# Redesigning a minibinder against D-ribose pyranase

The target is D-ribose pyranase.

Target sequence: MKKRGILNAQLSAYIAALGHMDTFMIGDAGMPIPEGVPVVDLALCGGVPTFIQTMDAVLEEAEVEFYTLAEEIHEKNPRLLAYIQEKLPGIGHEFIPHTELKRMSANVRFAIRTGEFTPYPNIILRAGVAFPA

Starting binder sequence: DFRKYDKNHNGYISYAELESAQFYQMLEQFKANEGFDVTPKDWDYEGKGRIDEQEFDSLYRIYRLIFQ

Predicted structure:
């Protein structure tokens, strides 16, 4: 049995399969996921798991070099934006209209559905490199 | 449930139609109580000025998870 980290076998497998420059998404409970994108549905009930709980677990096991958020998060969910910026300091990022984020989500390797219900919590993450010798 | 609100049977509901729905008013009030100001535009993922069935299903899923 794993002592720590992601215990969900499906999520662990998707993270382990990420190559450099691959993208994936973490989103809210109602997120429309484009056809053909695999979904890891973690939503148990409203607010469980939160976006923050999910992001914390993912970032313990995935190297991330870039993130994309909806620009609407600035006005509609500044508390979550503050968490994201604090958690991922100094990496490249962009803000785009959520309509463009939705289009971009068709290209992710997989999407994680959380129980999050606050607005605009959808993030596209780009996998970085592990440091090879 | 989408068809109940699509009065013109054109595959879309207007923002005003969504705002008048009881389940949406409950969802909007819950979000306001949590400190979030959301409107029908926030669910218009395609930016069309109206809500299609997929967008409605997305917001209804959140409603169901909160109010089961």
């Amino acid at each position: 049995m794993k002592k720590r980290g992601i215990l969900n076998a499906q999520l662990s497998a998707y993270i382990a399969a990420l190559g450099h420059m691959d993208t994936f998404m973490i989103g809210d409970a109602g997120m429309p996921i484009p056809e053909g994108v695999p979904v890891v549905d973690l939503a148990l009930c409203g607010g469980v798991p939160t976006f923050i709980q999910t992001m914390d677990a993912v970032l313990e096991e995935a190297e991330v070099e870039f993130y994309t958020l909806a620009e609407e998060i600035h006005e509609k969910n500044p508390r979550l934006l503050a968490y994201i910026q604090e958690k991922l300091p100094g990496i490249g990022h962009e803000f785009i209209p959520h309509t463009e984020l939705k289009r971009m989500s068709a290209n992710v390797r997989f999407a994680i559905r959380t129980g999050e219900f606050t607005p605009y919590p959808n993030i596209i993450l780009r996998a970085g490199v592990a440091f090879p010798a | 449930d989408f068809r109940k609100y699509d009065k013109n049977h054109n595959g879309y509901i207007s923002y005003a139609e969504l705002e008048s729905a009881q389940f949406y008013q409950m969802l909007e009030q819950f979000k306001a109580n949590e400190g979030f100001d959301v409107t029908p535009k926030d669910w218009d993922y395609e930016g069309k000025g109206r809500i299609d069935e997929q967008e409605f299903d997305s917001l209804y899923r959140i409603y169901r998870l909160i109010f089961q």

All structures and outcomes here are computed, not measured, and real binding may differ.

## Design 1

The starting binder, our first template, receives K41R/D42N/E46F/S58F. Asp42 and Glu46 form salt bridges with target Lys76 and Lys102, Ser58 hydrogen-bonds to the backbone of target Gly30, and binder Lys41 has no lasting contact. The set is predicted to be very damaging. No reliable pose emerges, plausibly because both charge pairs are lost and a ring crowds the target backbone.

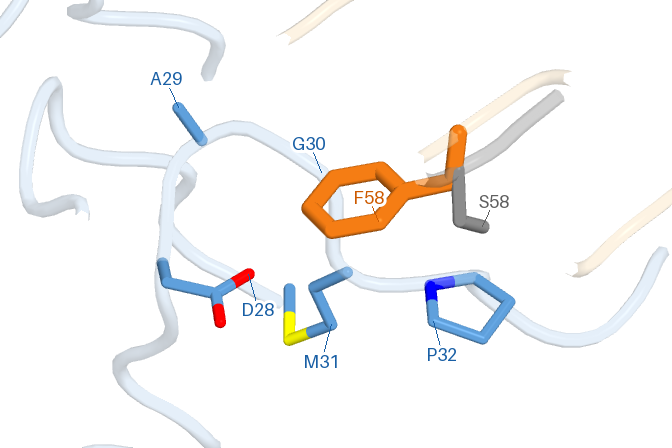
S58F overlaid on the template pose near target Gly30 and Pro32, with the old side chain gray, the new one orange and target residues blue. The close-ups each come from a single predicted structure, whose polar contacts are dashed; some don't hold up in repeat predictions, and the text doesn't count them.

## Design 2

Next comes K31I/E34I/E46K/R61H. Binder Lys31 hydrogen-bonds to the backbone of target Phe117, Glu34 is free of the target, and Glu46 pairs with target Lys102. Arg61, on helix 3, engages target Asp41 and the Ala29 backbone. Predicted affinity is much lower, and the placement is uncertain. A lysine at 46 could repel its former partner, while histidine is probably too short to replace arginine.

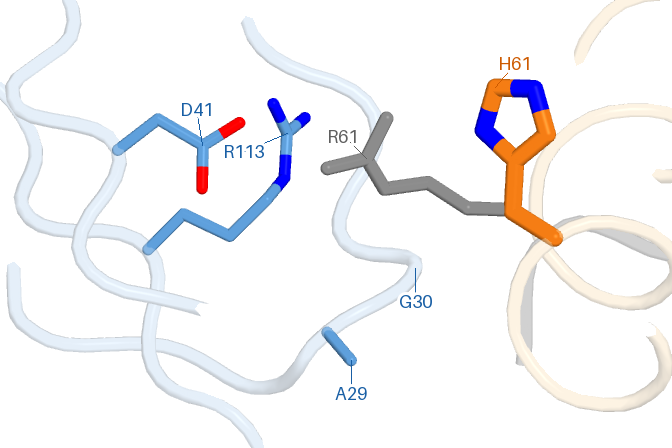
R61H overlaid on the template pose near target Ala29, Asp41 and Arg113.

## Design 3

V38I/Y45F/E46R/S58N alters three loop residues and Ser58 on helix 3. Val38 rests on target Pro119, Tyr45 on target Pro32 and His98, and Ser58 on target Gly30, while Glu46 faces target Lys102. This is expected to hurt badly. Without a trustworthy pose the cause is open, though the charge reversal at 46 is a natural suspect.

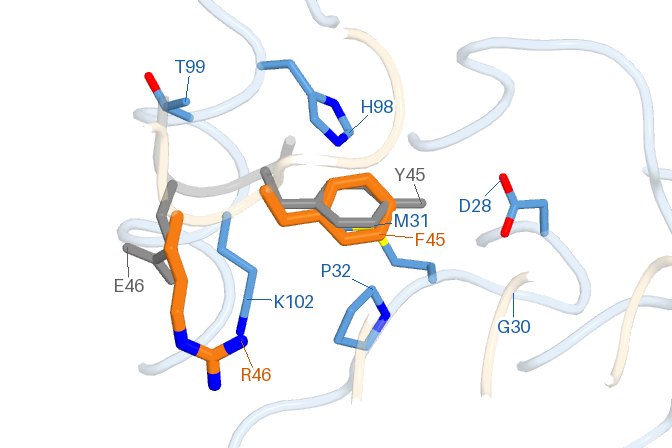
Y45F and E46R with target Pro32, His98 and Lys102.

## Design 4

In F30W/F36L/Y45F/R61Q, three aromatics change: binder Phe30 against target Phe117, Phe36 against target Thr118 and Pro119, and Tyr45 against target Pro32 and His98. Arg61, the partner of target Asp41, changes too. Predicted affinity is lower. The binder cannot be placed reliably; glutamine cannot form a salt bridge, and the other swaps may disturb the fit.

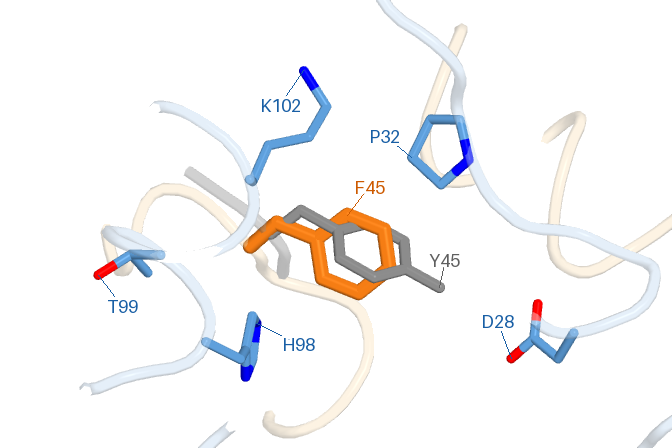
Y45F overlaid on the template pose near target Pro32 and His98.

## Design 5

D37K/D42F/R61K changes two loop aspartates that meet target Lys76, Asp37 through its backbone and Asp42 through a salt bridge. Asp42 also hydrogen-bonds to target Tyr120, and Arg61 pairs with target Asp41. The combination is predicted to be severely damaging, with no dependable pose. The loop may lose its attraction to Lys76, and lysine at 61 keeps the charge without arginine's hydrogen-bonding geometry.

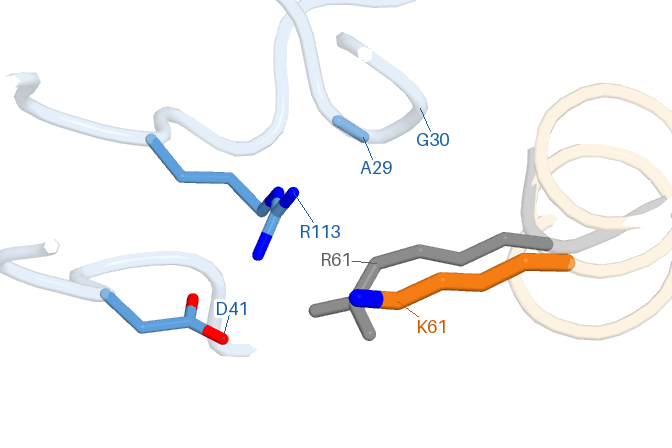
R61K overlaid on the template pose near target Ala29 and Asp41.

## Design 6

E34K/D37K/L65R/I66V reaches the end of helix 3, where Leu65 lies against target Cys45 and Ile66 against target Phe117. Asp37 bonds to target Lys76 through its backbone, and Glu34 has no partner. The mutations are expected to hurt. The pose is unresolved, but adding positive charge near target Lys76 and thinning the helix's hydrophobic face could both contribute.

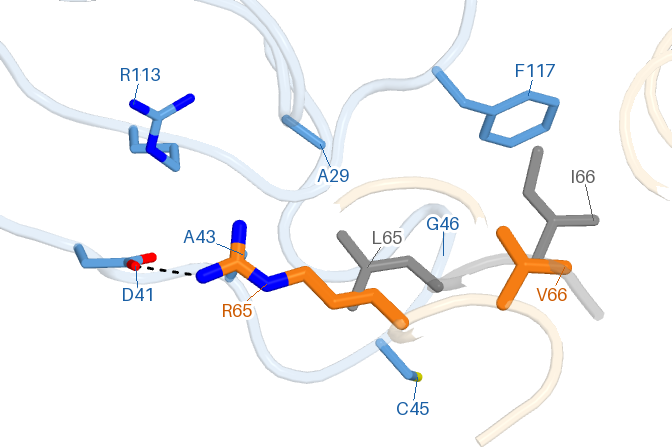
L65R and I66V with target Cys45, Gly46 and Phe117.

## Design 7

With F36V/V38T/E46S, all changes fall in the binder's loop. Phe36 and Val38 cover target Pro119, and Glu46 reaches target Lys102. Predicted affinity is far lower. No convincing complex appears, perhaps because a smaller, more polar cover for the proline coincides with the loss of a salt bridge.

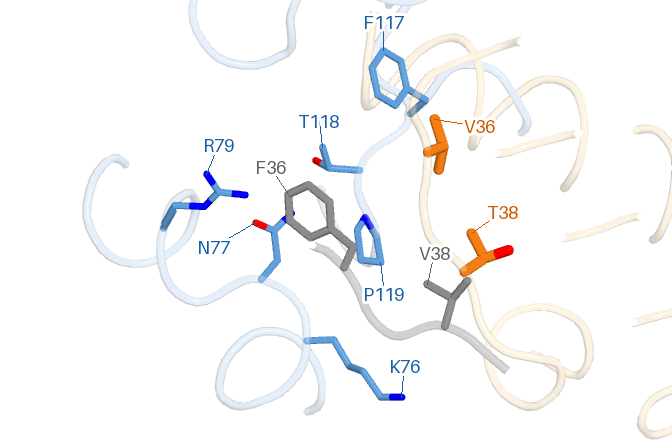
F36V and V38T overlaid on the template pose near target Thr118 and Pro119.

## Design 8

The mutations are E34N/E55D/S58G/I66L. Neither glutamate holds the target steadily, Ser58 hydrogen-bonds to target Gly30 and touches Pro32, and Ile66 meets target Phe117. The set is predicted to be highly advantageous and becomes the template.

Leu66 now touches target Gly46 as well as Phe117. Gly58 gives up the hydrogen bond and only grazes target Gly30, Asp55 brushes target Pro32, and Asn34 stays clear. Removing the side chain at 58 may let helix 3 settle comfortably while leucine extends its reach, although the contributions cannot be separated.

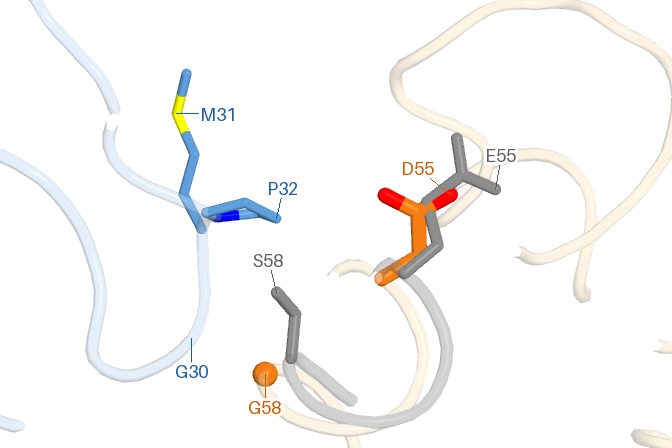
S58G and E55D with target Gly30, Met31 and Pro32.

## Design 9

I51L/E53R/L66I changes two residues without steady target contacts, along with Leu66, which touches target Gly46 and Phe117. Predicted affinity is much lower. Ile66 keeps Phe117 but loses Gly46, suggesting that leucine's shape fits better. Positions 51 and 53 remain off the interface but could affect the binder's fold.

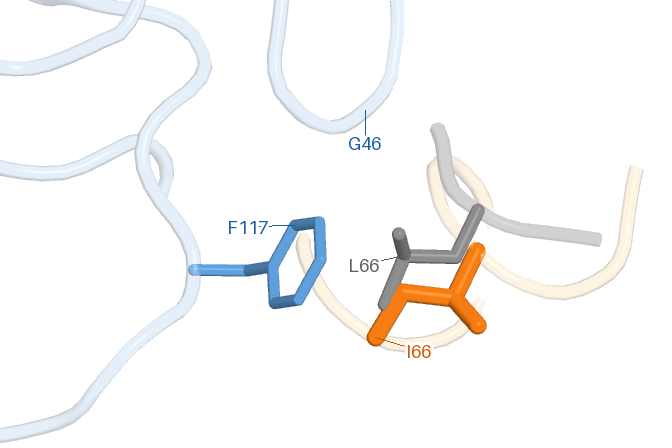
L66I with target Gly46 and Phe117.

## Design 10

K31E/F36E/D37S/E46D touches several sites. Binder Lys31 bonds to the backbone of target Phe117, Phe36 covers target Thr118 and Pro119, Asp37 bonds to target Lys76, and Glu46 pairs with target Lys102. This is expected to hurt greatly, and the pose is indeterminate. A carboxylate is likely a poor cover for proline, and aspartate at 46 may fall short of the lysine.

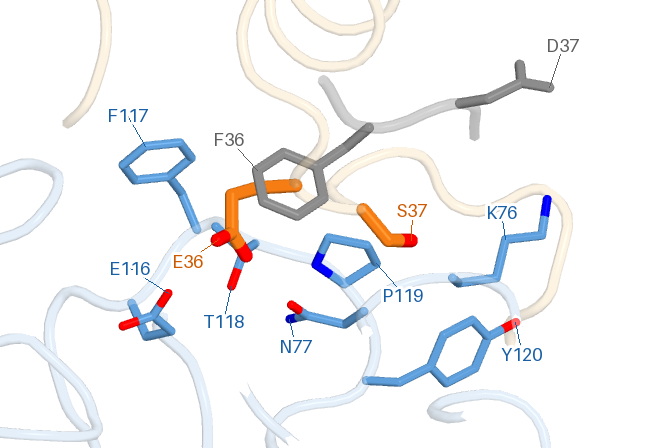
F36E and D37S overlaid on the template pose near target Lys76, Thr118 and Pro119.

## Design 11

Of the residues changed by I13V/E19R/K31I, only binder Lys31, on helix 2, holds the target, through its hydrogen bond to the Phe117 backbone. The mutations are expected to help, and the template takes all three.

Ile31 just skims Phe117, and Val13 and Arg19 stay off the target. Elsewhere, Asn34 gains contact with target Phe117 and Phe36 with target Asn77, so a small repositioning may outweigh the lost bond. K31I also appeared in design 2, whose trouble may have come from its companions.

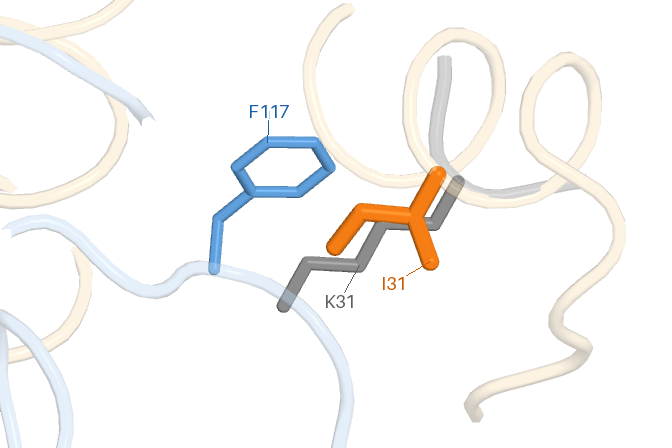
K31I with target Phe117.

## Design 12

In G35D/F36K/E46F/Q54E, Gly35 starts at the edge of target Arg79, and Phe36 spans target Asn77, Thr118 and Pro119. Glu46 pairs with target Lys102, and Gln54 rests on target Pro32. The result is predicted to be very damaging. No pose is dependable; losing both the ring at 36 and the acid at 46 is a likely explanation.

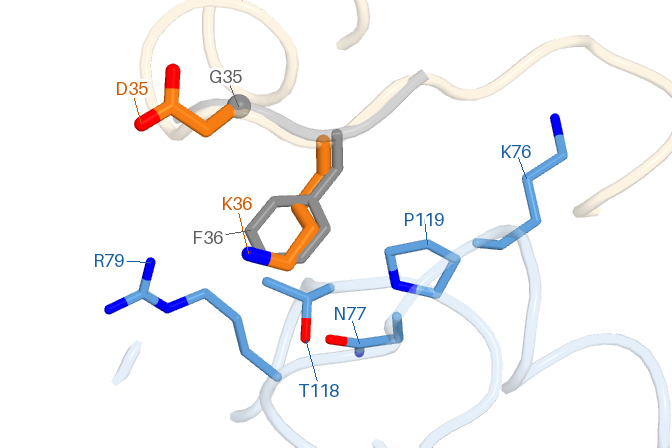
F36K and G35D with target Asn77, Arg79 and Pro119.

## Design 13

G35D/F36M/I62L revisits Gly35, beside target Arg79, and Phe36, over target Pro119. It also changes Ile62, which contacts target Ala29, Gly30 and Phe117. Predicted affinity is far lower, with no settled placement. Since both hydrophobic positions stay hydrophobic, shape may matter, or the loop may need glycine's flexibility.

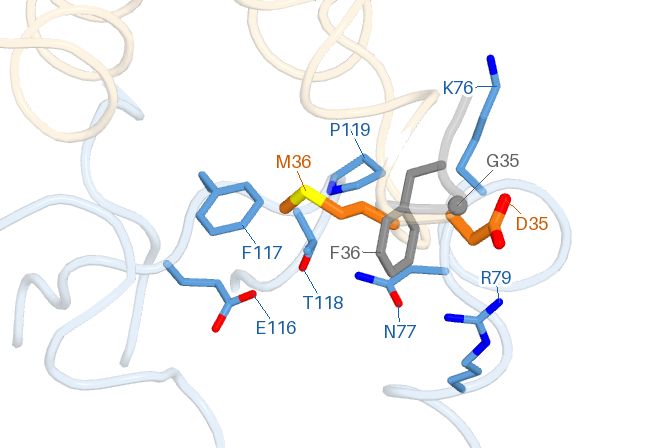
F36M and G35D overlaid on the template pose near target Asn77, Arg79 and Pro119.

## Design 14

V38L/E46A/I62L/L66V combines three aliphatic swaps with removal of the acid facing target Lys102. Val38 touches target Pro119, while Ile62 and Leu66 flank target Phe117. The set is expected to hurt considerably.

Leu38 keeps Pro119, but Ala46 only grazes target Thr99. Leu62 retains Phe117 while losing target Ala29 and Gly30, and Val66 merely brushes target Gly46. Arg61, though unchanged, loses its bonds to target Ala29 and Asp41, suggesting that helix 3 has shifted. A new hydrogen bond from Gln54 to target Lys102 evidently does not compensate.

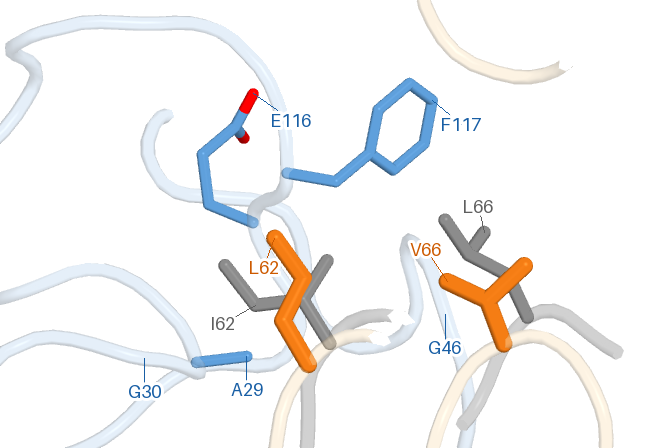
I62L and L66V with target Ala29, Gly30, Gly46 and Phe117.

## Design 15

Next is I31P/Y45G/R61Y/L65I. Ile31 skims target Phe117, and Tyr45 lies across target Met31, Pro32, His98 and Lys102. Arg61 pairs with target Asp41, and Leu65 meets target Cys45. The design is predicted to be severely damaging and yields no credible pose. Proline may distort helix 2, while glycine removes a broad contact surface and tyrosine at 61 a charge pair.

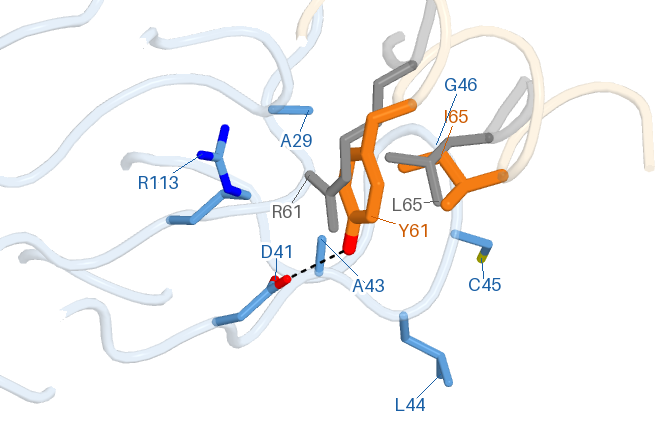
R61Y and L65I with target Ala29, Asp41 and Cys45.

## Design 16

N8Q/D37W/V38I/K41E centers on the loop. Asp37 makes a backbone hydrogen bond to target Lys76, Val38 touches target Pro119, and binder Lys41 brushes target His98; Asn8 is off the interface. Predicted affinity is higher, so this becomes the template.

Trp37 lies against target Glu75 and Lys76, and Ile38 keeps Pro119. Glu41 lightly touches target His98 and Tyr120, while Gln8 stays clear. The indole's broad face may be worth more than the backbone bond, though no variant isolates it.

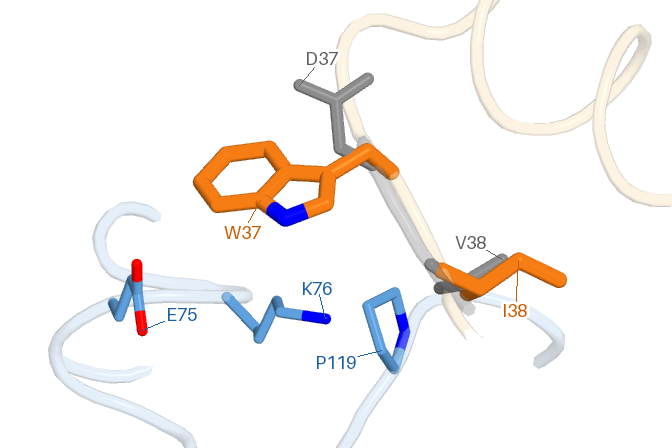
D37W and V38I with target Glu75, Lys76 and Pro119.

## Design 17

E41D/E46L/Q54H/L66K alters binder Glu41 at the fringe of target His98, Glu46 opposite target Lys102, Gln54 on target Pro32, and Leu66 against target Gly46 and Phe117. It is expected to hurt substantially. The binder finds no clear position, possibly because one site loses a useful charge while a hydrophobic one gains a charge.

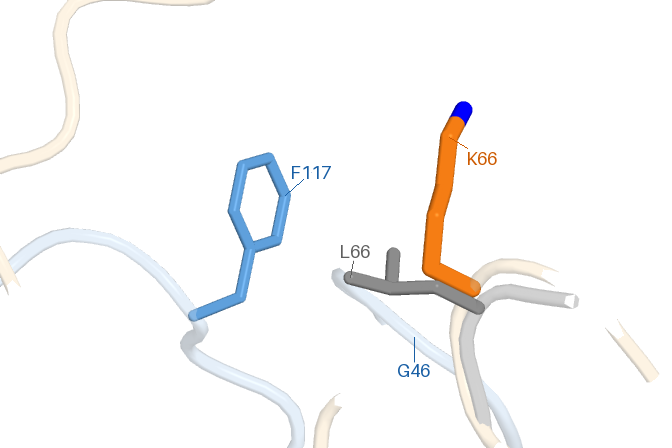
L66K overlaid on the template pose near target Gly46 and Phe117.

## Design 18

F30K/E41L/D44E/I62L changes binder Phe30 and Ile62, both neighbors of target Phe117. Binder Glu41 grazes target His98, and Asp44 hydrogen-bonds to it through the backbone. Predicted affinity is much lower, and the pose is unreliable. Disrupting the hydrophobic cluster around Phe117 is a plausible cause.

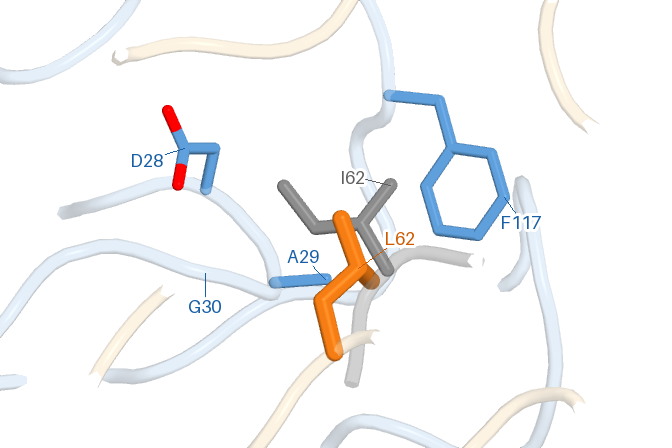
I62L with target Ala29, Gly30 and Phe117.

## Design 19

In I31A/Y45F/E46R/L66E, Ile31 and Leu66 border target Phe117, while Tyr45 and Glu46 share target Lys102. The combination is predicted to be highly damaging. Again the placement is uncertain, but arginine facing a lysine and glutamate beside a phenyl ring both look unfavorable.

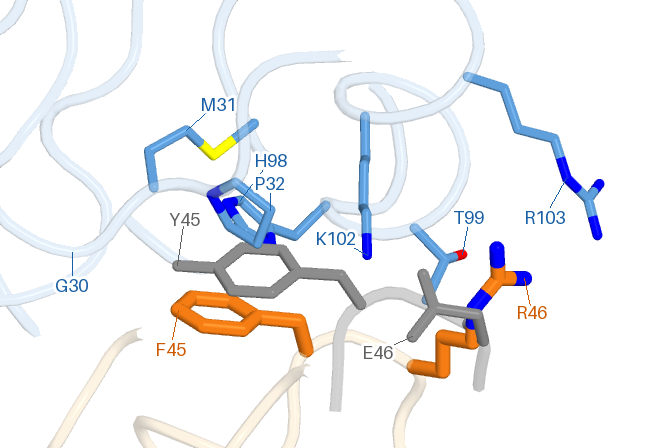
Y45F and E46R with target Pro32, His98 and Lys102.

## The resulting binder

Design 16 is the best overall, carrying the mutations of designs 8, 11 and 16. Its predicted affinity is much higher than the starting binder's, and its interface is modelled with confidence.

Final binder sequence: DFRKYDKQHNGYVSYAELRSAQFYQMLEQFIANNGFWITPEDWDYEGKGRIDEQDFDGLYRIYRLLFQ

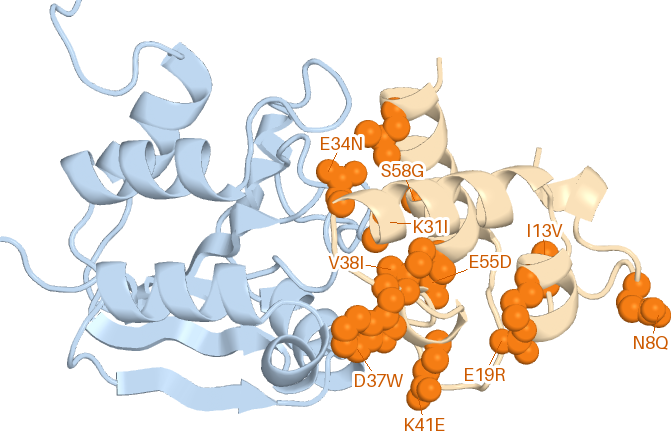
The final complex, with the target pale blue, the binder pale orange and side chains that differ from the start as orange spheres.

## What this target wants

The predictions favor a hydrophobic cluster around target Phe117, made from binder Phe30, Ile62 and Leu66, with Leu65 alongside on target Cys45. In the loop they favor aromatics: Phe36, supported by Ile38, over target Pro119, Trp37 along target Glu75 and Lys76, and Tyr45 across target Pro32 and His98. Binder position 58 seems best kept tiny where helix 3 passes target Gly30.

They also favor keeping the salt bridges from binder Asp42 to target Lys76, Glu46 to target Lys102, and Arg61 to target Asp41. The hydrogen bonds of the original Lys31, Asp37 and Ser58 appear dispensable.

The changes to avoid are replacing those charged anchors, putting charges into the hydrophobic cluster or at binder position 36, and assuming that leucine and isoleucine are interchangeable at 62 and 66. Because mutations always came in groups, each of these preferences remains an inference.